Q: The target is myo-inositol-1(or 4)-monophosphatase.

Target sequence: MTSIDVDFCKKLLKAVGTGLNEKCKREERSSSVTDLFNQFELSNDWATNQIKVAMAEKYPNIHWSDSEFETQNQQKVEFQGEYWICDAIDGAVQFLQGIYSYTISLCLVRDGQPALSFVYDPSHDELFHAVAGEGAFLNGKRISVATKEKLEEAIVSTTPPSFPTKEIESTNLTLKGFGQIIPRAFAVRMLGSVSLQLAYTACGRLDGYYEFGDEFYNWIAGALLVQEAGGVVSDREGNSFRWGASGIIASNPVLHQKMKEELHAIYF

Starting minibinder sequence: MTEALRELRELLDPDNPAAREVIRRILFAFKDDDDLETMFNENTIKKLREFREENPDATPDELAEFVDRRLKTFVIFFRKRHR

Computed backbone of the complex, before any changes:
């Protein structure tokens, strides 16, 4: 097991995040989806390369996952031993449009288990991190999930599928999930960045998070944060959160059970 | 095959195995979405021409790799529409 310098990782993510924040503040806005893609490509390639090269130089024996683009490869352990999963710009549309709700996420997988995670919000200079078994932290201060026990008092967040016409089942579940959760929660939000919403669940700013689909790489860093903050994380049916998960439910133990029960109704 | 994809294939070396694989990946990635495929391919043709001007010694493998990197990033971008 490689000894990881957490302070090095924090400094690296903050440096890359500063560069992303400057790119996010640019005055000219895109006039087309093609322009958005070209701007994303430049920023994402730069940020990914900055992190990848630095991590390869510092930790030459830890693999790097190149499977972000292909969810099929995300459903199982990719490497024996140790590897990084990185999402350099989570909340890409927010980033491109100057909406300050995007993050960098970085997760170390060790022997098929998340061992270390970071979620960095450059716009607010908020660094969330967790080491498995050692708790979760925001800017070095220990955090915990919210303590609300009533769903009608809960602020819950979610994220719809990216390809609704291809992801028909997940889209239908998302639509039905709104039918169950909106009338029964205090509020529902969609903040864009999946990692940010899970980090906010870990620190109690949100009371719970749920999502359908198979976007395991979007969930893994934030899931460790929630677990290390005293929360419960499961797949869409309330079973153990593990490789191949068909969704995610993350909250404190009491609300997790209630969210699971409400969402169970949409599977019939 | 869309007109844009046909033009992109002509710019790559169609006898090169890496180029054939990239073309196959594009077809798979945009199956049932000709408008999205055309948008990707038209923009990529423009960028590939710029890349060739900046890298006149680029090999067919390097050209295929350039297009493949763009395809991967484009897929990532569209997976992030709501994320």
């Amino acid at each position: 097991m490689t000894s990881i310098d957490v302070d090095f990782c924090k400094k690296l993510l903050k440096a890359v995040g500063t560069g992303l924040n400057e790119k996010c503040k640019r005055e000219e806005r895109s006039s087309s989806v093609t322009d958005l893609f070209n701007q994303f490509e430049l920023s994402n390639d730069w940020a990914t390369n900055q992190i990848k090269v630095a991590m390869a130089e510092k930790y030459p024996n830890i693999h790097w996952s190149d499977s972000e683009f292909e969810t099929q490869n995300q459903q199982k352990v990719e490497f024996q031993g140790e590897y990084w999963i990185c999402d350099a710009i989570d909340g890409a549309v927010q980033f491109l449009q100057g909406i300050y709700s995007y993050t960098i996420s970085l997760c170390l997988v060790r022997d098929g288990q998340p061992a270390l995670s970071f979620v960095y919000d450059p716009s607010h200079d908020e660094l969330f991190h967790a080491v498995a078994g050692e708790g979760a932290f925001l800017n070095g201060k220990r955090i915990s999930v919210a303590t609300k026990e009533k769903l009608e008092e809960a602020i819950v967040s979610t994220t719809p599928p990216s390809f609704p016409t291809k992801e028909i089942e997940s889209t239908n579940l998302t639509l039905k999930g709104f039918g169950q959760i909106i009338p029964r929660a205090f509020a529902v939000r969609m903040l864009g960045s999946v990692s940010l919403q899970l980090a906010y669940t870990a620190c109690g700013r949100l009371d719970g998070y749920y999502e359908f689909g198979d976007e395991f790489y979007n969930w893994i860093a934030g899931a460790l944060l929630v677990q290390e903050a005293g929360g419960v994380v499961s797949d869409r049916e309330g079973n153990s959160f593990r490789w191949g998960a068909s969704g995610i439910i993350a909250s404190n133990p009491v609300l997790h059970q209630k969210m699971k029960e409400e969402l169970h109704a949409i599977y019939f | 095959m869309t007109e844009a994809l046909r033009e992109l294939r002509e710019l790559l070396d169609p006898d090169n195995p890496a180029a054939r694989e990239v073309i196959r990946r594009i077809l798979f990635a945009f199956k049932d979405d000709d408008d999205l495929e055309t948008m990707f391919n038209e923009n990529t043709i423009k960028k590939l021409r710029e890349f060739r001007e900046e890298n006149p010694d680029a090999t067919p493998d390097e050209l295929a790799e350039f297009v493949d990197r763009r395809l991967k990033t484009f897929v990532i971008f569209f997976r992030k529409r709501h994320r």

A: All structures and changes in binding here are predictions, not measurements.

Q: What does T73G, in the binder's fourth helix, do?

A: It is predicted to diminish binding sharply. In the parent sequence, T73 rests against the target's F37, F40 and E41, whereas glycine only grazes the phenylalanines. Removing the side chain probably leaves a gap, and glycine's flexibility may also loosen the helix.

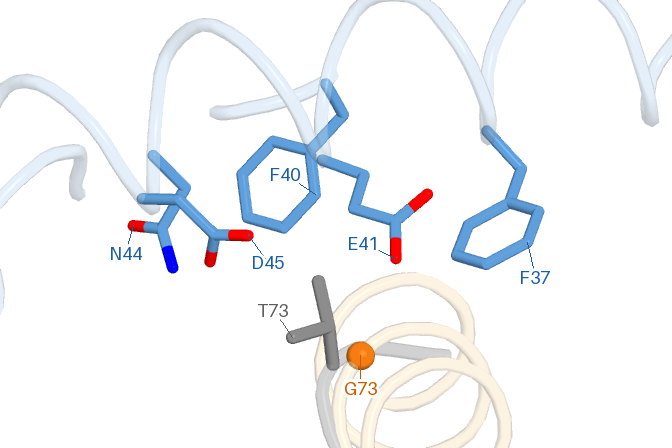
T73G near target F37, F40 and E41, with the old side chain in gray, the new residue in orange and target residues in blue. The close-ups each come from a single predicted structure, whose polar contacts are dashed; only those that persist from model to model count as bonds in the text.

Q: How does K31R, in a binder loop, fare?

A: Predicted binding is essentially unchanged, and the parent sequence keeps K31. The lysine only brushes target K166, and arginine finds no lasting partner. Exchanging positive side chains seems to matter little this far out on the rim.

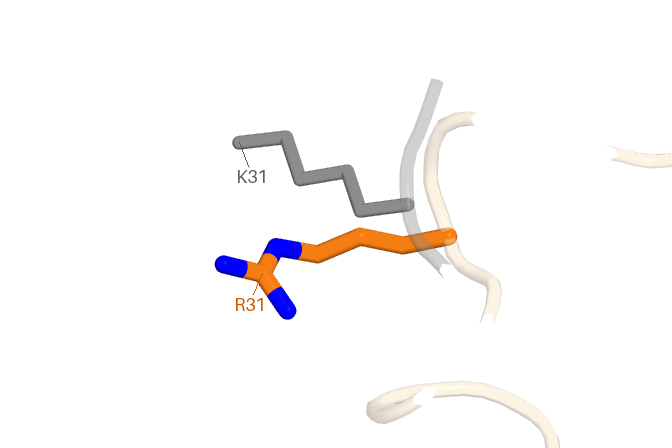
K31R, with no target residue near enough to be drawn.

Q: What about K80Y, in the fourth helix?

A: This substitution is predicted to diminish binding greatly. Binder K80 lies against target F40 and A92, forms salt bridges with E68 and D87, and hydrogen-bonds to the backbone of I89. Tyrosine gives all that up and merely skims target S162 and E215. A bulky, neutral ring appears to be a poor replacement for a flexible chain that carries positive charge into an acidic site.

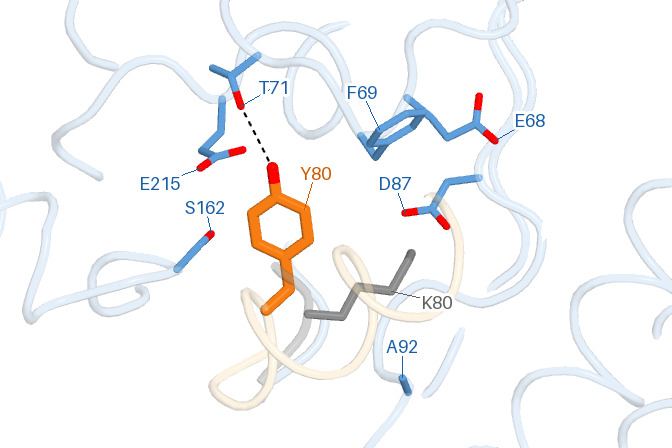
K80Y among target E68, D87, A92, S162 and E215.

Q: And V75Y, in the same helix?

A: It is predicted to diminish binding severely. Binder V75 makes a hydrophobic contact with target F69. The mutant cannot be placed reliably on the target, so its contacts are unknown. Tyrosine may be too large for the space beside F69, but that is conjecture.

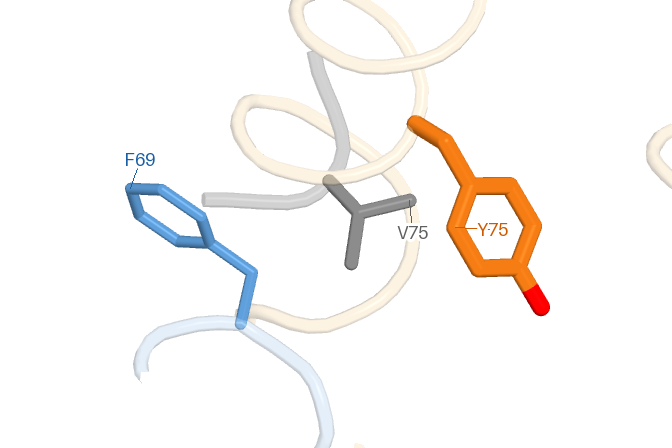
V75Y beside target F69.

Q: What happens with R83V, at the binder's C-terminus?

A: Valine there is predicted to diminish binding markedly. R83 forms salt bridges with target E211 and E215, touches T159 and V194, and hydrogen-bonds to S162 and, through its backbone, to G91 and A92. Valine has just a hydrogen bond from its backbone to target S162. It presumably lacks both the reach and the charge to engage the glutamates.

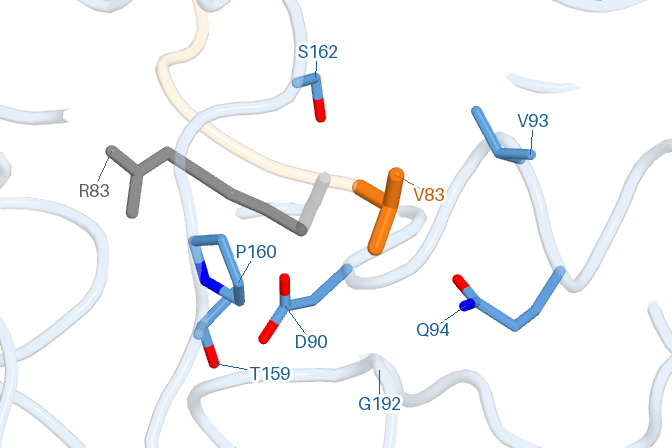
R83V near target T159, P160, S162 and G192.

Q: How does the neighboring substitution H82K compare with the parent sequence?

A: It is predicted to diminish binding by a wide margin. Binder H82 sits against target P160 and hydrogen-bonds to the backbone of P161, while lysine contacts S162 instead. Binder R81 and R83 also lose hydrogen bonds to the target's backbone, which suggests that the whole tail is disturbed.

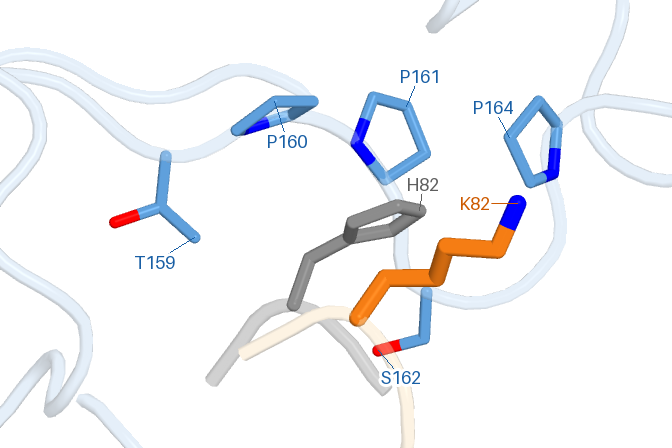
H82K alongside target P160, P161 and S162.

Q: What is the outcome for R79W, in the fourth helix?

A: Tryptophan is predicted to diminish binding strongly. Binder R79 forms a salt bridge with target E215, leans on T71 and F163, and makes hydrogen bonds involving F69 and S162. No dependable arrangement emerges for the mutant, so the lost charge and added bulk are only possible explanations.

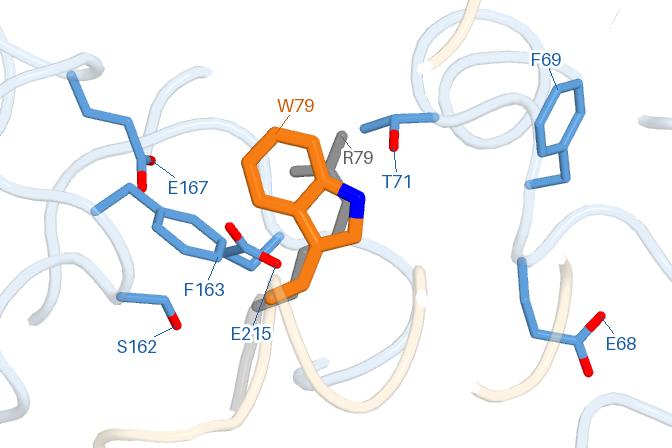
R79W near target F69, T71, F163 and E215.

Q: And F77M, in that helix too?

A: This one is predicted to diminish binding drastically. Binder F77 nestles into a hydrophobic patch made of target L36, F37, F40 and L96. The mutant's placement is too uncertain to read contacts from. Since methionine is also hydrophobic, the patch may need the broad, rigid shape of the ring.

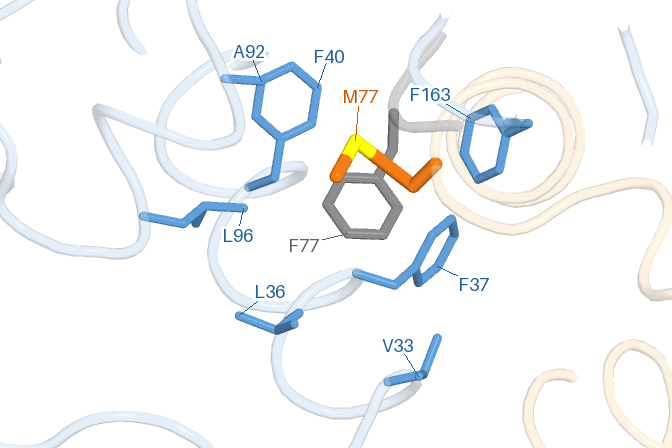
F77M with target L36, F37, F40 and L96.

Q: What does R79Y do?

A: It is predicted to diminish binding, though less than tryptophan does. Tyrosine stays against target F163 but loses the salt bridge to E215 and the arginine's hydrogen bonds. Next door, binder K80 lets go of target F40, E68 and I89. The ring seems to replace some of arginine's packing but none of its polar role.

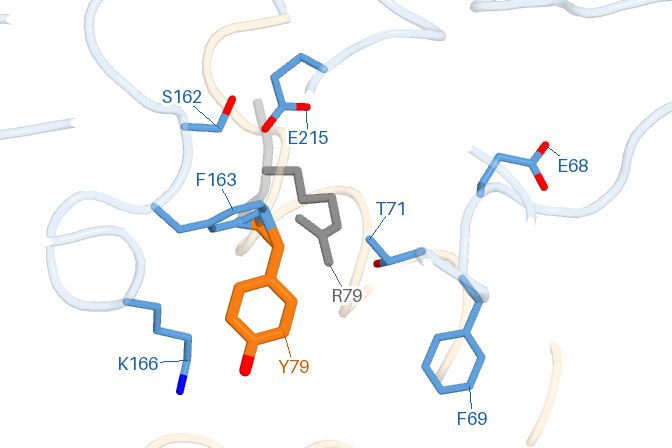
R79Y near target S162, F163 and E215.

Q: How about R70Y, earlier in the fourth helix?

A: The substitution is predicted to diminish binding steeply. Binder R70 lies along target F37 and forms a salt bridge with E41. Tyrosine cannot supply that charge pairing, which is a plausible cause, although there is no trustworthy model of the mutant complex to support it.

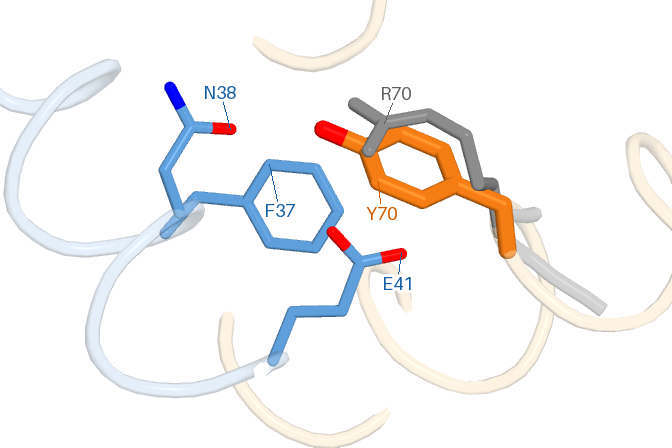
R70Y laid onto the parent sequence's pose, beside target F37, N38 and E41.

Q: What comes of N43D, in the third helix?

A: Binding is predicted to hold about level, so the substitution is not kept. Both side chains touch target T34, and aspartate adds a hydrogen bond to N38. That bond may do no more than repay the cost of drawing a charged group away from water.

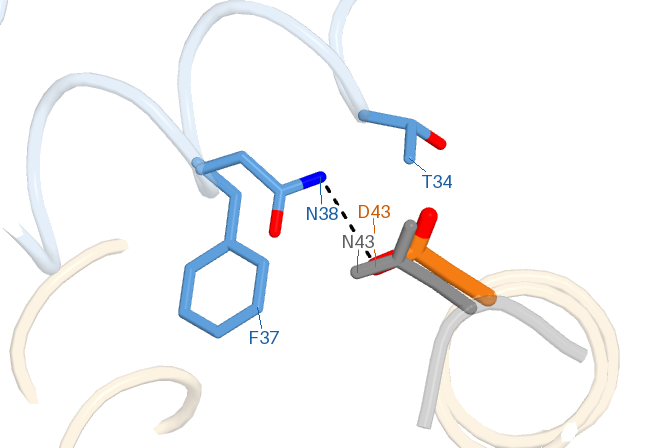
N43D next to target T34, F37 and N38.

Q: And R79N?

A: Asparagine is predicted to diminish binding greatly. The hydrogen bond from the binder's backbone to target S162 survives, but the contacts with F69, T71, F163 and E215 disappear. Binder R83 also loses its salt bridge to target E211. A short, neutral side chain apparently cannot do arginine's work, even when it is polar.

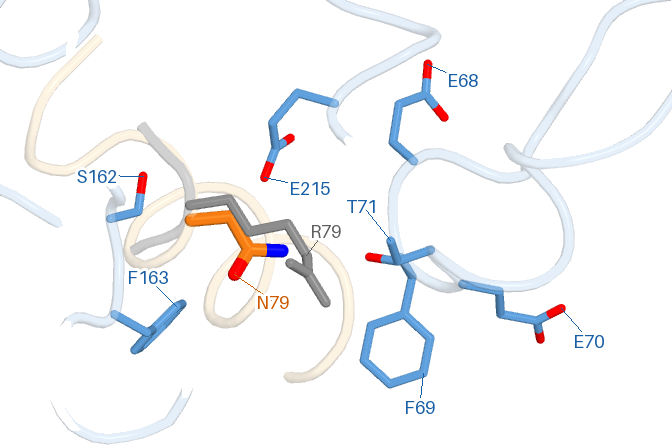
R79N near target T71, S162, F163 and E215.

Q: What does R81M, at the end of the fourth helix, do?

A: It is predicted to boost binding, and this mutant becomes the parent sequence. R81 hydrogen-bonds to the backbone of target S162 but has no salt bridge, while methionine lightly touches V93. Elsewhere, binder R70 and T73 gain hydrogen bonds to target N38 and D45, and binder K80 loses its salt bridge to target E68. These mixed changes do not clearly explain the gain. Perhaps a nonpolar side chain suits the surroundings of V93 better than an unpaired charge.

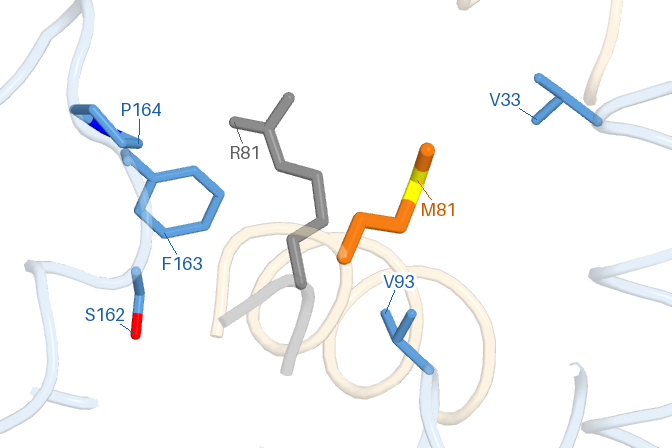
R81M among target V93, S162 and F163.

Q: With M81 in place, how does K80Q fare?

A: Glutamine is predicted to diminish binding, so K80 stays. The new side chain hydrogen-bonds to the backbone of target I89, G91 and A92, but the salt bridge to D87 and the contact with F40 are gone. Together with K80Y, this suggests that the site prefers a positive charge, for which neutral hydrogen bonds only partly compensate.

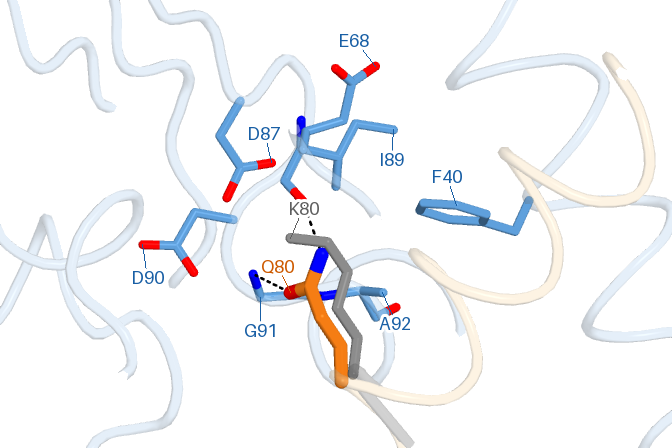
K80Q with target D87, I89, G91 and A92.

Q: What does R79Y do in this parent sequence?

A: Here it is predicted to diminish binding sharply. Tyrosine keeps the contact with target F163 and the hydrogen bond from its own backbone to S162, but forfeits the salt bridge to E215. The binder's tail also slackens, with H82 leaving target P164 and R83 losing its hold on target P160 and S162. Every replacement at binder position 79 removes the positive charge, making that the likeliest shared cause.

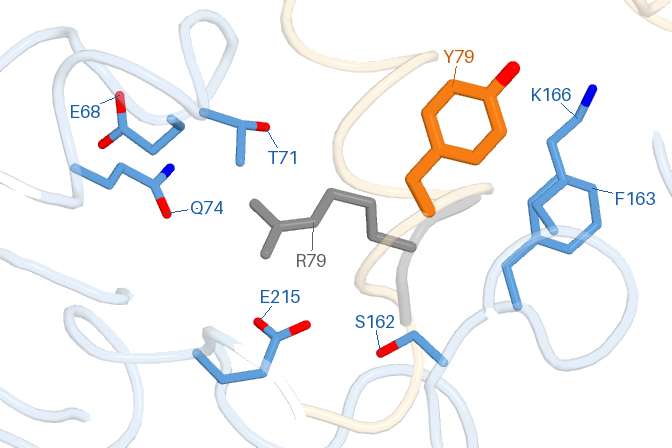
R79Y in the M81 background, near target S162, F163 and E215.

Q: And F78L, in the fourth helix?

A: Leucine is predicted to boost binding, and it is carried forward. Both side chains rest on target F163, and binder M81 now settles against target V93. The smaller leucine, which also favors helices, may let this end of the helix seat more closely, though its own contacts show no clear advantage.

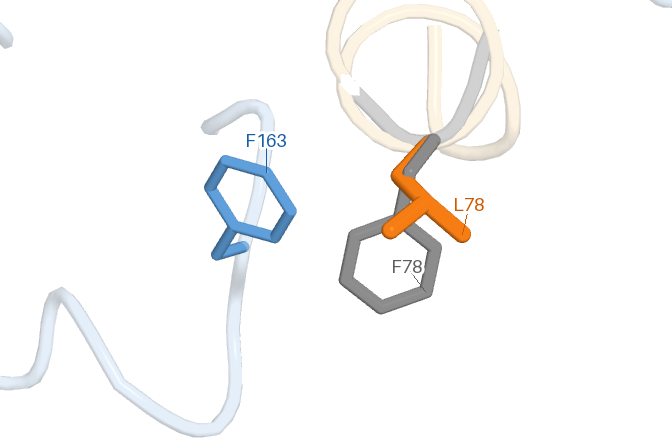
F78L beside target F163.

Q: Which design comes out best overall?

A: The R81M/F78L mutant, which is predicted to bind better than the starting design and has a confidently modelled interface.

Its sequence: MTEALRELRELLDPDNPAAREVIRRILFAFKDDDDLETMFNENTIKKLREFREENPDATPDELAEFVDRRLKTFVIFLRKMHR

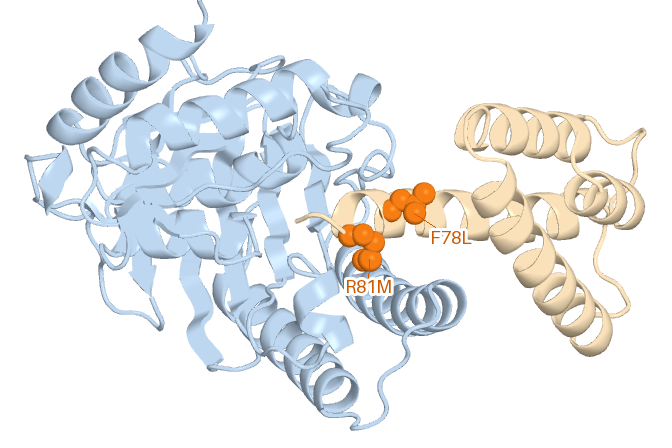
The final complex, with the target in pale blue, the binder in pale orange, and binder L78 and M81 as orange spheres.

Q: What does this target want from a binder?

A: The predictions favor an interface carried by the binder's fourth helix and tail, combining hydrophobic packing with well-placed positive charges. Against target F37, F40 and F69, they favor aromatic F77 and compact T73 and V75. Binder K72, F74 and I76 also cover this surface, though no mutant tests them.

The favored charges are long side chains with acidic partners: binder R70 with target E41, R79 with E215, K80 with D87, and R83 with E211 and E215. Among them, leucine is preferred at binder position 78, facing target F163, and methionine at 81, facing target V93. Histidine is preferred to lysine at 82, so positive charge is not helpful everywhere.

The predictions argue against neutralizing those paired charges, or putting glycine at binder position 73, tyrosine at 75 or methionine at 77. The conservative substitutions at 31 and 43 are tolerated but bring no expected gain.